User: The target is a DUF569 domain-containing protein from Lamiales, possibly a single domain of it, and the starting design is an 82-residue minibinder.

Target: MDIFLKAKTIRLISHKDKYLKAEEDRVTISLSRDGSAKNTIWIVEFVEGKDCIQLKSCFGTYLTASSLPFLPGVTGKKVIQTWPSQCDSATEWEPLRDGMQVRMRSLWGNFLRPNGGLPPWRNSITHDVPHRRKTHDKLLWDVEVVEKCPDRRRPKSTSVSPSMDSQQHDNIRRVLLNNKIDQRFAKMKCCWYPKACMRF

Starting design: NIKEIVKKFIELLRKRLADMDDDAEEQLEEIERNFTQDEELYDEFMEVMEEMLEAIEKDPKERELAKIMREMMKALEKEKNQ

Modelled complex:
Amino acid sequence: MDIFLKAKTIRLISHKDKYLKAEEDRVTISLSRDGSAKNTIWIVEFVEGKDCIQLKSCFGTYLTASSLPFLPGVTGKKVIQTWPSQCDSATEWEPLRDGMQVRMRSLWGNFLRPNGGLPPWRNSITHDVPHRRKTHDKLLWDVEVVEKCPDRRRPKSTSVSPSMDSQQHDNIRRVLLNNKIDQRFAKMKCCWYPKACMRF
Amino acid sequence: NIKEIVKKFIELLRKRLADMDDDAEEQLEEIERNFTQDEELYDEFMEVMEEMLEAIEKDPKERELAKIMREMMKALEKEKNQ
Repeated sequence: MDIFLKAKTIRLISHKDKYLKAEEDRVTISLSRDGSAKNTIWIVEFVEGKDCIQLKSCFGTYLTASSLPFLPGVTGKKVIQTWPSQCDSATEWEPLRDGMQVRMRSLWGNFLRPNGGLPPWRNSITHDVPHRRKTHDKLLWDVEVVEKCPDRRRPKSTSVSPSMDSQQHDNIRRVLLNNKIDQRFAKMKCCWYPKACMRF
Repeated sequence: NIKEIVKKFIELLRKRLADMDDDAEEQLEEIERNFTQDEELYDEFMEVMEEMLEAIEKDPKERELAKIMREMMKALEKEKNQ
């Protein structure tokens, strides 16, 4: 979370040096080696009361973990862009830091995965479960800060956001954190009602 | 026999795909594993192959592979309809 606190806009870069891109059709998400295009820029929005962000494209659409299978007989599901909707948790992604890189987890426990290999996988984006050691490394993204945001939260402050500071310190304890993250995810599901629905 | 058909397409792709890498191998293994077990999955397998072929046809480097795949799919459809 801390890497995103100072970022207004970002690019996400895969392990193959490809950029997460929103296609002009306003539905498709893909990968591109062109790191200068505006449709590889994502606006970071924090979800109040959660350790999640939403990523908004230059079109105003959101990165979305859909329930649609990528292909028959494969485990991956489509990652798409969707227009804003009230109470849509499919657009909420939990960043899990690993050194200077992050994995992006949907509320359903799947990870944002850049695909290579065969067409139609090549340059596609899915969300999928981590099955193997090699798959874990393929789920790591570099974060390029494109536009900085004034930091309203001081890193050394006695601020009311110790969870963000503790997430910054928890990188060393990532093995034990997997069990704690699973417990936090379960608690989030149990208490998950959209704030708009809860208020008034 | 769907097992032999699936293995034929997998072998063609391994042999002829210009940019074969470890991601492509993983994807081919997943297809082979999932489609060799049940004759009822033949239509689904052919849908996956058609989607792959349509994408391959768009790549100039893969025109010969696309031609071979199209001929194989046409021959299989002829056999099924007999």

How does the binder sit?

Reply: It lies across a site made mostly of target loops. In the binder's second helix, A24, L28 and I31 cover the target's L118 and W121, helped by L17 from the preceding loop. Binder residues Q27, E30 and N34 hydrogen bond to the target backbone, while V48, M52, A55 and I56 in the third helix meet the target's P72, P119 and P120. Around the edge, the binder's D21, D23, E26 and D59 form salt bridges with the target's K16, R113, R122 and K138.

All structures and outcomes here are computed, and none is backed by experiment. The best design so far serves as the template for each variant.

User: What does I31->V/F35->Q do?

Reply: It ranks worse than the starting design. V31 still meets the target's W121, and Q35 hydrogen bonds to the backbone of target P72, which F35 only grazes. Both edits remove hydrophobic bulk, which may cost more than the new bond returns.

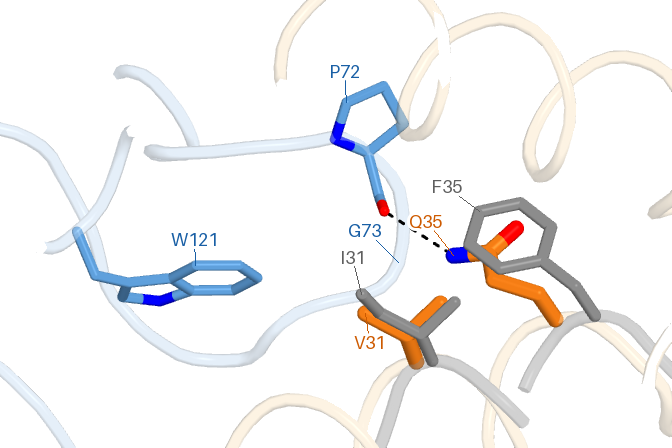
I31->V/F35->Q near target P72, G73 and W121, with old side chains in gray, new ones in orange and target residues in blue. Throughout, dashed lines are the polar contacts of just the one model drawn; the discussion ignores those that don't recur across predictions.

User: And L17->M/D23->K/A24->L/E26->K?

Reply: This variant ranks far lower, and it cannot be placed reliably on the target. In the template, D23 pairs with target K138, and E26 with target R113 and K138. Lysines would turn those attractions into repulsions, a likely cause, though the other edits may contribute.

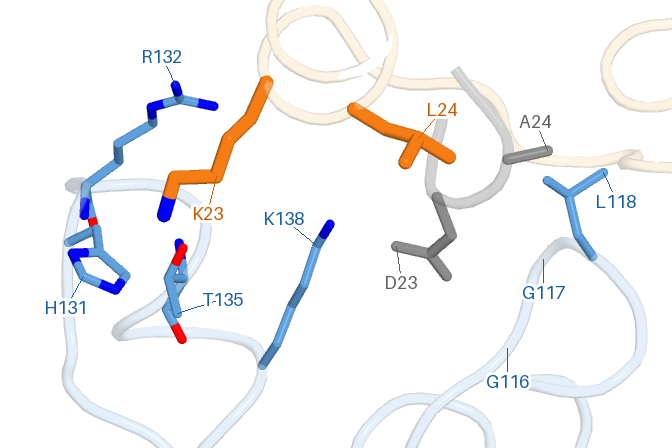
D23->K/A24->L laid onto the template's pose, near target G117, L118 and K138.

User: How does A55->M fare?

Reply: It is expected to be a weaker binder. A55 rests against target P119, and methionine reaches P120 as well. The added contact does not explain the drop, but a long side chain may crowd a spot where the helix runs close to the prolines.

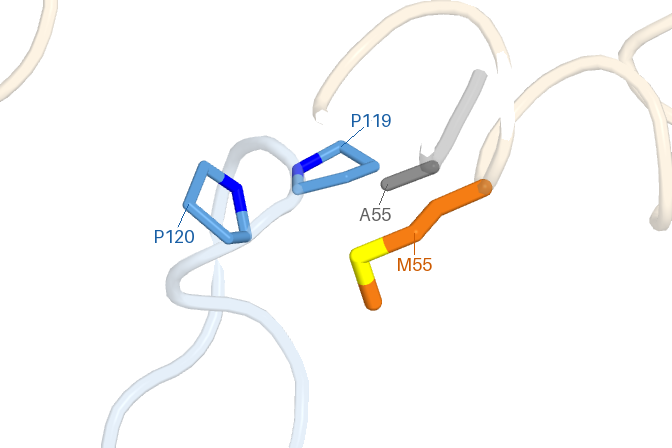
A55->M beside target P119 and P120.

User: What about L13->M/A18->P/E62->F?

Reply: That ranks better and becomes the template. M13 reaches target L118 and F62 lies against target P119 and R122, where neither old residue holds a lasting contact. P18 stays off the target. The binder's E51 also picks up target L71, and its M52 picks up W121. Wider nonpolar coverage plausibly helps, although the credit belongs to the edits as a group.

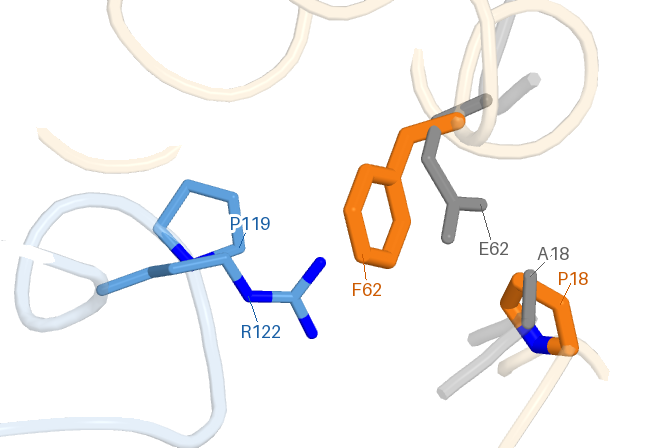
A18->P/E62->F near target P119 and R122, with the old binder laid onto the new pose.

User: What happens with N34->H?

Reply: The variant is expected to be a stronger binder, so H34 is carried forward. N34 both touches target G73 and hydrogen bonds to its backbone. Histidine keeps only the packing, and the binder's F35 loses touch with G73. A flat ring may suit the exposed glycine, but the contacts alone do not account for the gain.

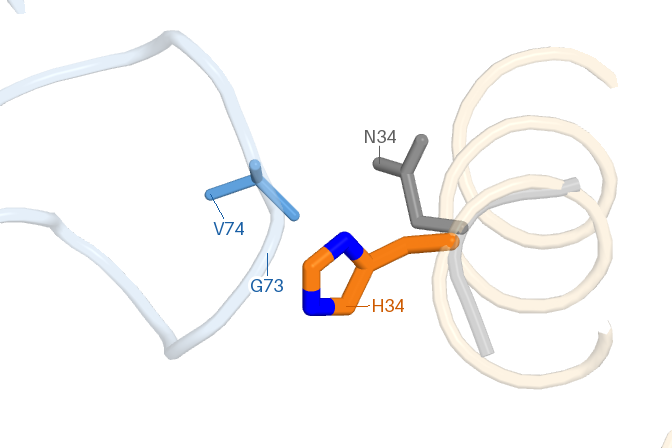
N34->H beside target G73 and V74.

User: And M13->E/D22->N/V48->W/M52->L?

Reply: It ranks far worse, with no dependable pose. In the template, M13 touches target L118, V48 touches P72, M52 touches P120 and W121, and D22 only brushes the target's K134 and K138. A charge beside L118 or a bulky tryptophan against P72 could be disruptive, but the causes cannot be separated.

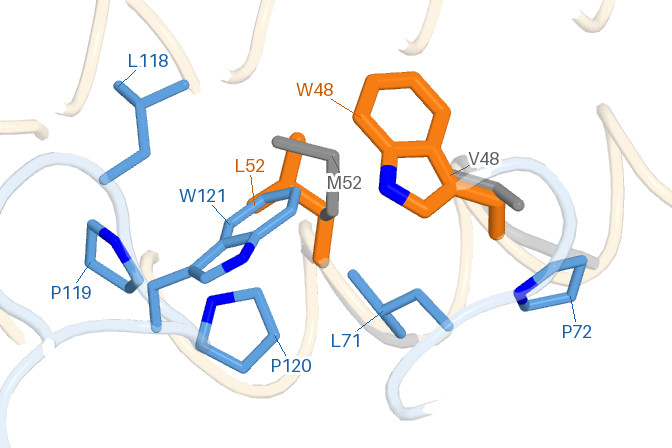
V48->W/M52->L near target L71, P72, P120 and W121.

User: How does F35->Y/V48->I compare?

Reply: It ranks lower. Y35 gains a hydrogen bond to the backbone of target P72, and I48 reaches L71 as well as P72. However, the binder's M52 loses target P120 and W121, so extra bulk at one loop may ease the binder off the other. As with Q35, bonding to P72 comes with no overall gain.

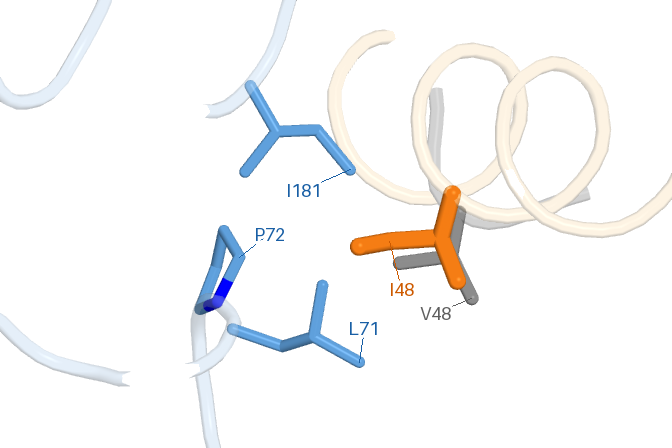
V48->I near target L71, P72 and I181.

User: What does L17->A/D22->E/E44->N/M52->L give?

Reply: The expectation is a weaker binder. A17 scarcely reaches target L118, and N44 gives up the contact E44 has with target P72. E22 gains a salt bridge to target K134, while L52 keeps methionine's contacts with P120 and W121. Smaller gains and losses occur elsewhere, and no single cause stands out.

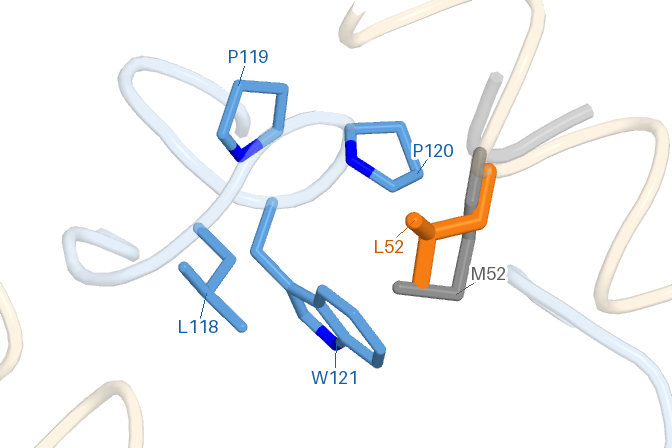
M52->L against target L118, P119, P120 and W121.

User: And E51->I/K74->E?

Reply: This pair ranks higher and joins the template. I51 meets target L71 just as E51 does, but a hydrocarbon side chain is a more natural partner for leucine than a charged one. Binder position 74 stays clear of the target either way. I51 is the likelier contributor, though it is not tested alone.

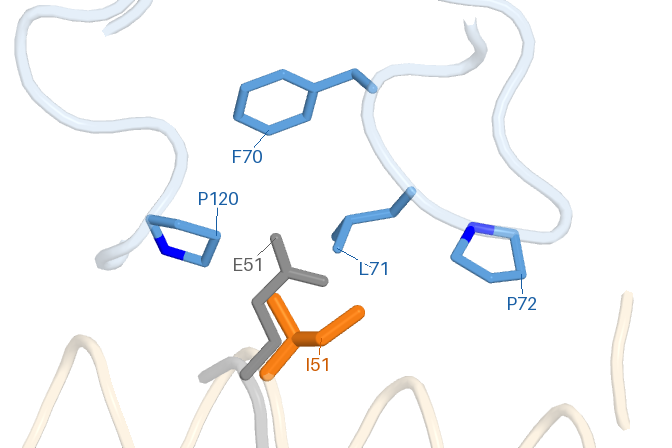
E51->I near target F70, L71, P72 and P120.

User: What about L28->M?

Reply: The ranking is about the same, and the template keeps L28. Both side chains lie against target L118, suggesting that either medium-sized hydrophobic residue serves.

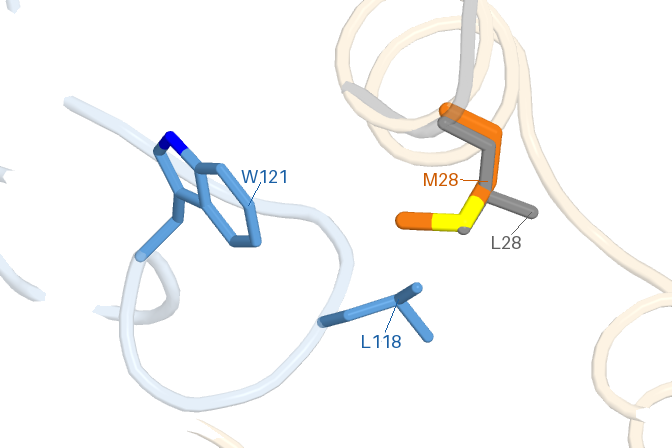
L28->M beside target L118 and W121.

User: How does E25->Q fare?

Reply: It ranks level with the template, which keeps E25. Neither residue makes lasting contact with the target, which probably explains why removing the charge matters so little.

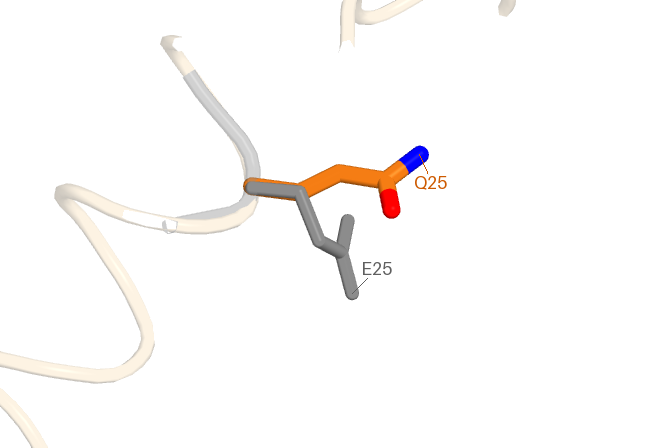
E25->Q with the old binder laid onto the new pose and no target residue close enough to draw.

User: What happens with M13->Q?

Reply: There is little change in rank, and M13 stays. Glutamine loses the contact with target L118, while the binder's F35 settles against target P72. The M13 contact therefore looks dispensable, which hints that the earlier gain with L13->M/A18->P/E62->F owes more to the other edits.

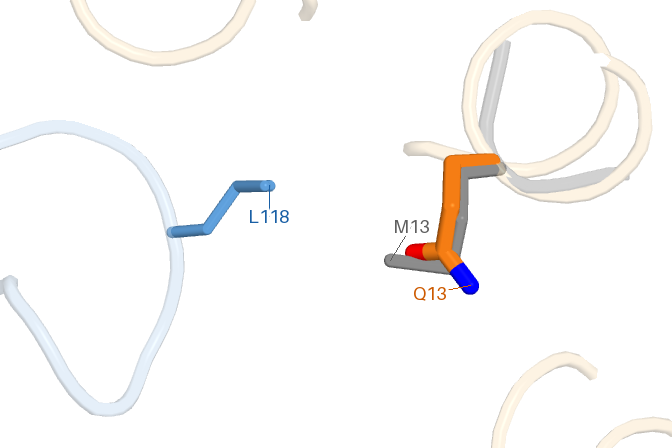
M13->Q beside target L118.

User: And I2->L/L17->G/E40->K/E50->K?

Reply: The variant ranks better, and all these edits enter the template. The contacts offer no explanation: G17 gives up leucine's contact with target L118, the binder's D23 loses target G116, and positions 2, 40 and 50 remain off the interface. Loop geometry or the binder's overall charge might be involved. Evidently L17 is not required, so its shortening alone is a poor explanation for the earlier drop with A17.

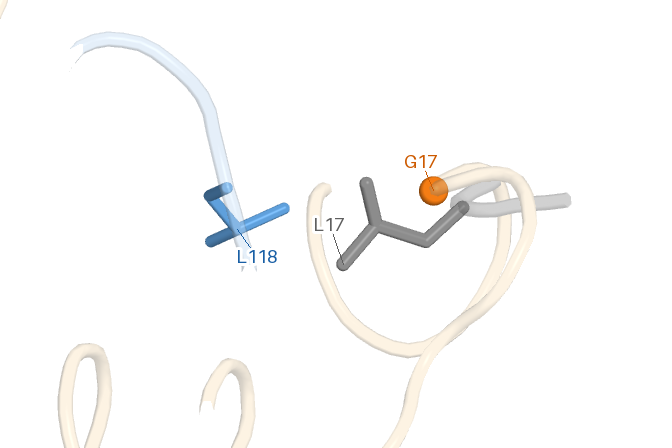
L17->G near target L118.

User: What does E30->V/H34->L/M52->W/F62->W do?

Reply: It is expected to be a much weaker binder. E30 lies against target V74 and hydrogen bonds to T75, including its backbone, and V30 does none of this. L34 still touches target G73, while W62 keeps L118 and P119 but loses R122. W52 extends from target W121 to L118 and P120 and bonds to the P119 backbone. Those additions do not compensate, and the loss at position 30 is one plausible cause.

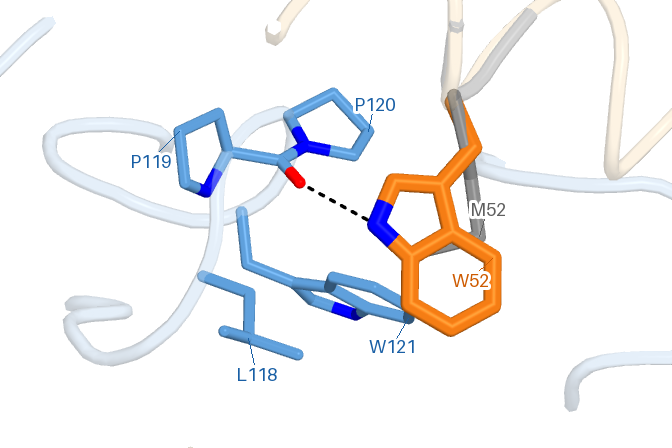
M52->W against target L118, P119, P120 and W121.

User: What about E29->Q/E30->A?

Reply: This one ranks worse. Position 29 is off the interface before and after, whereas A30 loses the hold on target V74 and T75. The binder's E26 also loses target K138 and its M52 loses W121, although P18 gains L118. Since valine and alanine at position 30 both accompany a drop, glutamate's reach and hydrogen bonding probably matter.

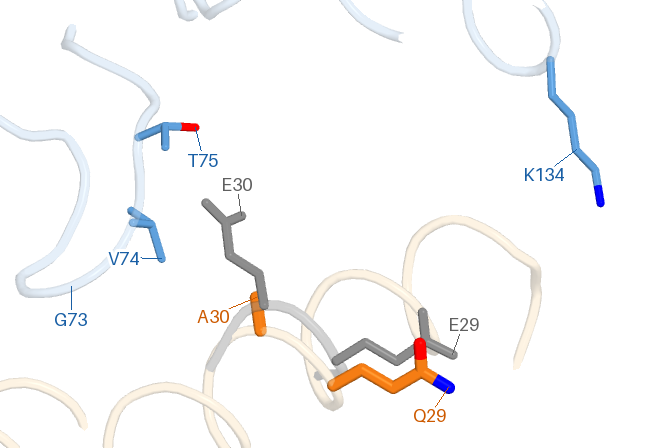
E29->Q/E30->A near target G73, V74, T75 and K134.

User: How does D23->Y/E26->W compare?

Reply: It ranks lower. The salt bridges from D23 to target K16 and K138, and from E26 to target R113 and K138, disappear, and the pose shifts. Y23 now lies against target residues including R113 and W121 and bonds to T126 and D128. W26 meets target V129, H131 and R132. Meanwhile the binder's Q27 loses its backbone bonds to G116 and L118. The acids seem to hold the helix in a register that the aromatics do not preserve.

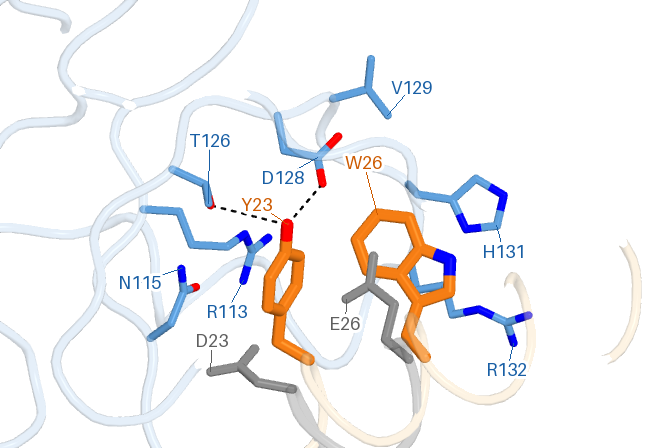
D23->Y/E26->W near target R113, T126, D128, H131 and R132, with the old binder laid onto the new pose.

User: And A24->F/Q27->L/A55->P/F62->K?

Reply: It ranks far below the template, and the binder takes a different pose. F24 meets target W121 instead of L118, and L27, P55 and K62 all lose hold of the target. Leucine cannot make Q27's side-chain hydrogen bonds, proline tends to disrupt a helix, and lysine would face target R122 in the old pose. Any of these could contribute.

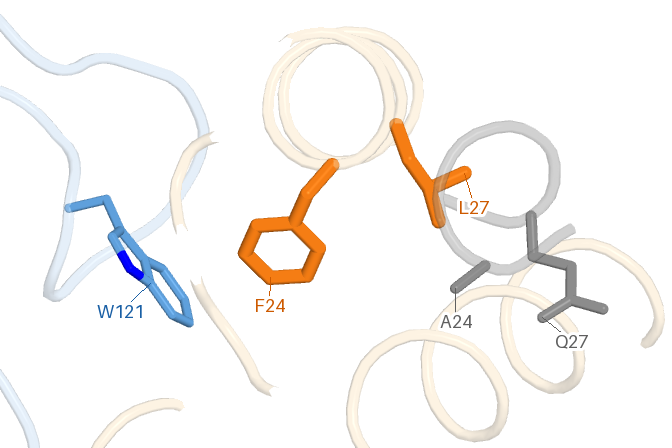
A24->F/Q27->L near target W121, with the old binder laid onto the new pose.

User: Which design comes out best overall?

Reply: The current template, which ranks far better than the start and has a confidently predicted interface. It carries I2->L/L13->M/L17->G/A18->P/N34->H/E40->K/E50->K/E51->I/E62->F/K74->E.

Final design: NLKEIVKKFIELMRKRGPDMDDDAEEQLEEIERHFTQDEKLYDEFMEVMKIMLEAIEKDPKFRELAKIMREMMEALEKEKNQ

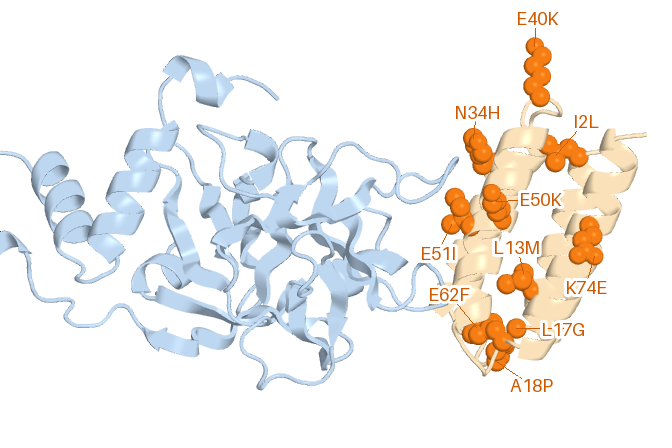
The whole final complex, with the target in pale blue, the binder in pale orange and side chains that differ from the start as orange spheres.

User: So what does this target want from a binder?

Reply: The predictions favor close nonpolar coverage of the target loop from L118 to W121. That means small binder residues at 24 and 55, medium hydrophobic ones at 28, 31, 52 and 56, and phenylalanine at 62. Against the target's L71, P72 and G73, they favor I51, a compact V48 and H34.

Polar side chains appear to fix the position. The binder's Q27 bonds to the backbone of target G116 and L118, and its E30 to target T75. The acids D23, E26 and D59 answer the target's K16, R113, K138 and R122. Binder positions 13 and 25 tolerate glutamine, and 17 needs no bulky side chain.

The predictions disfavor lysines or aromatics at 23 and 26, nonpolar replacements at 27 and 30, and extra bulk at 24, 48, 52 and 55. Apart from A55->M, those warnings come from combined edits and are less certain for any one position. Added contacts tend not to pay when they come at the expense of the existing fit.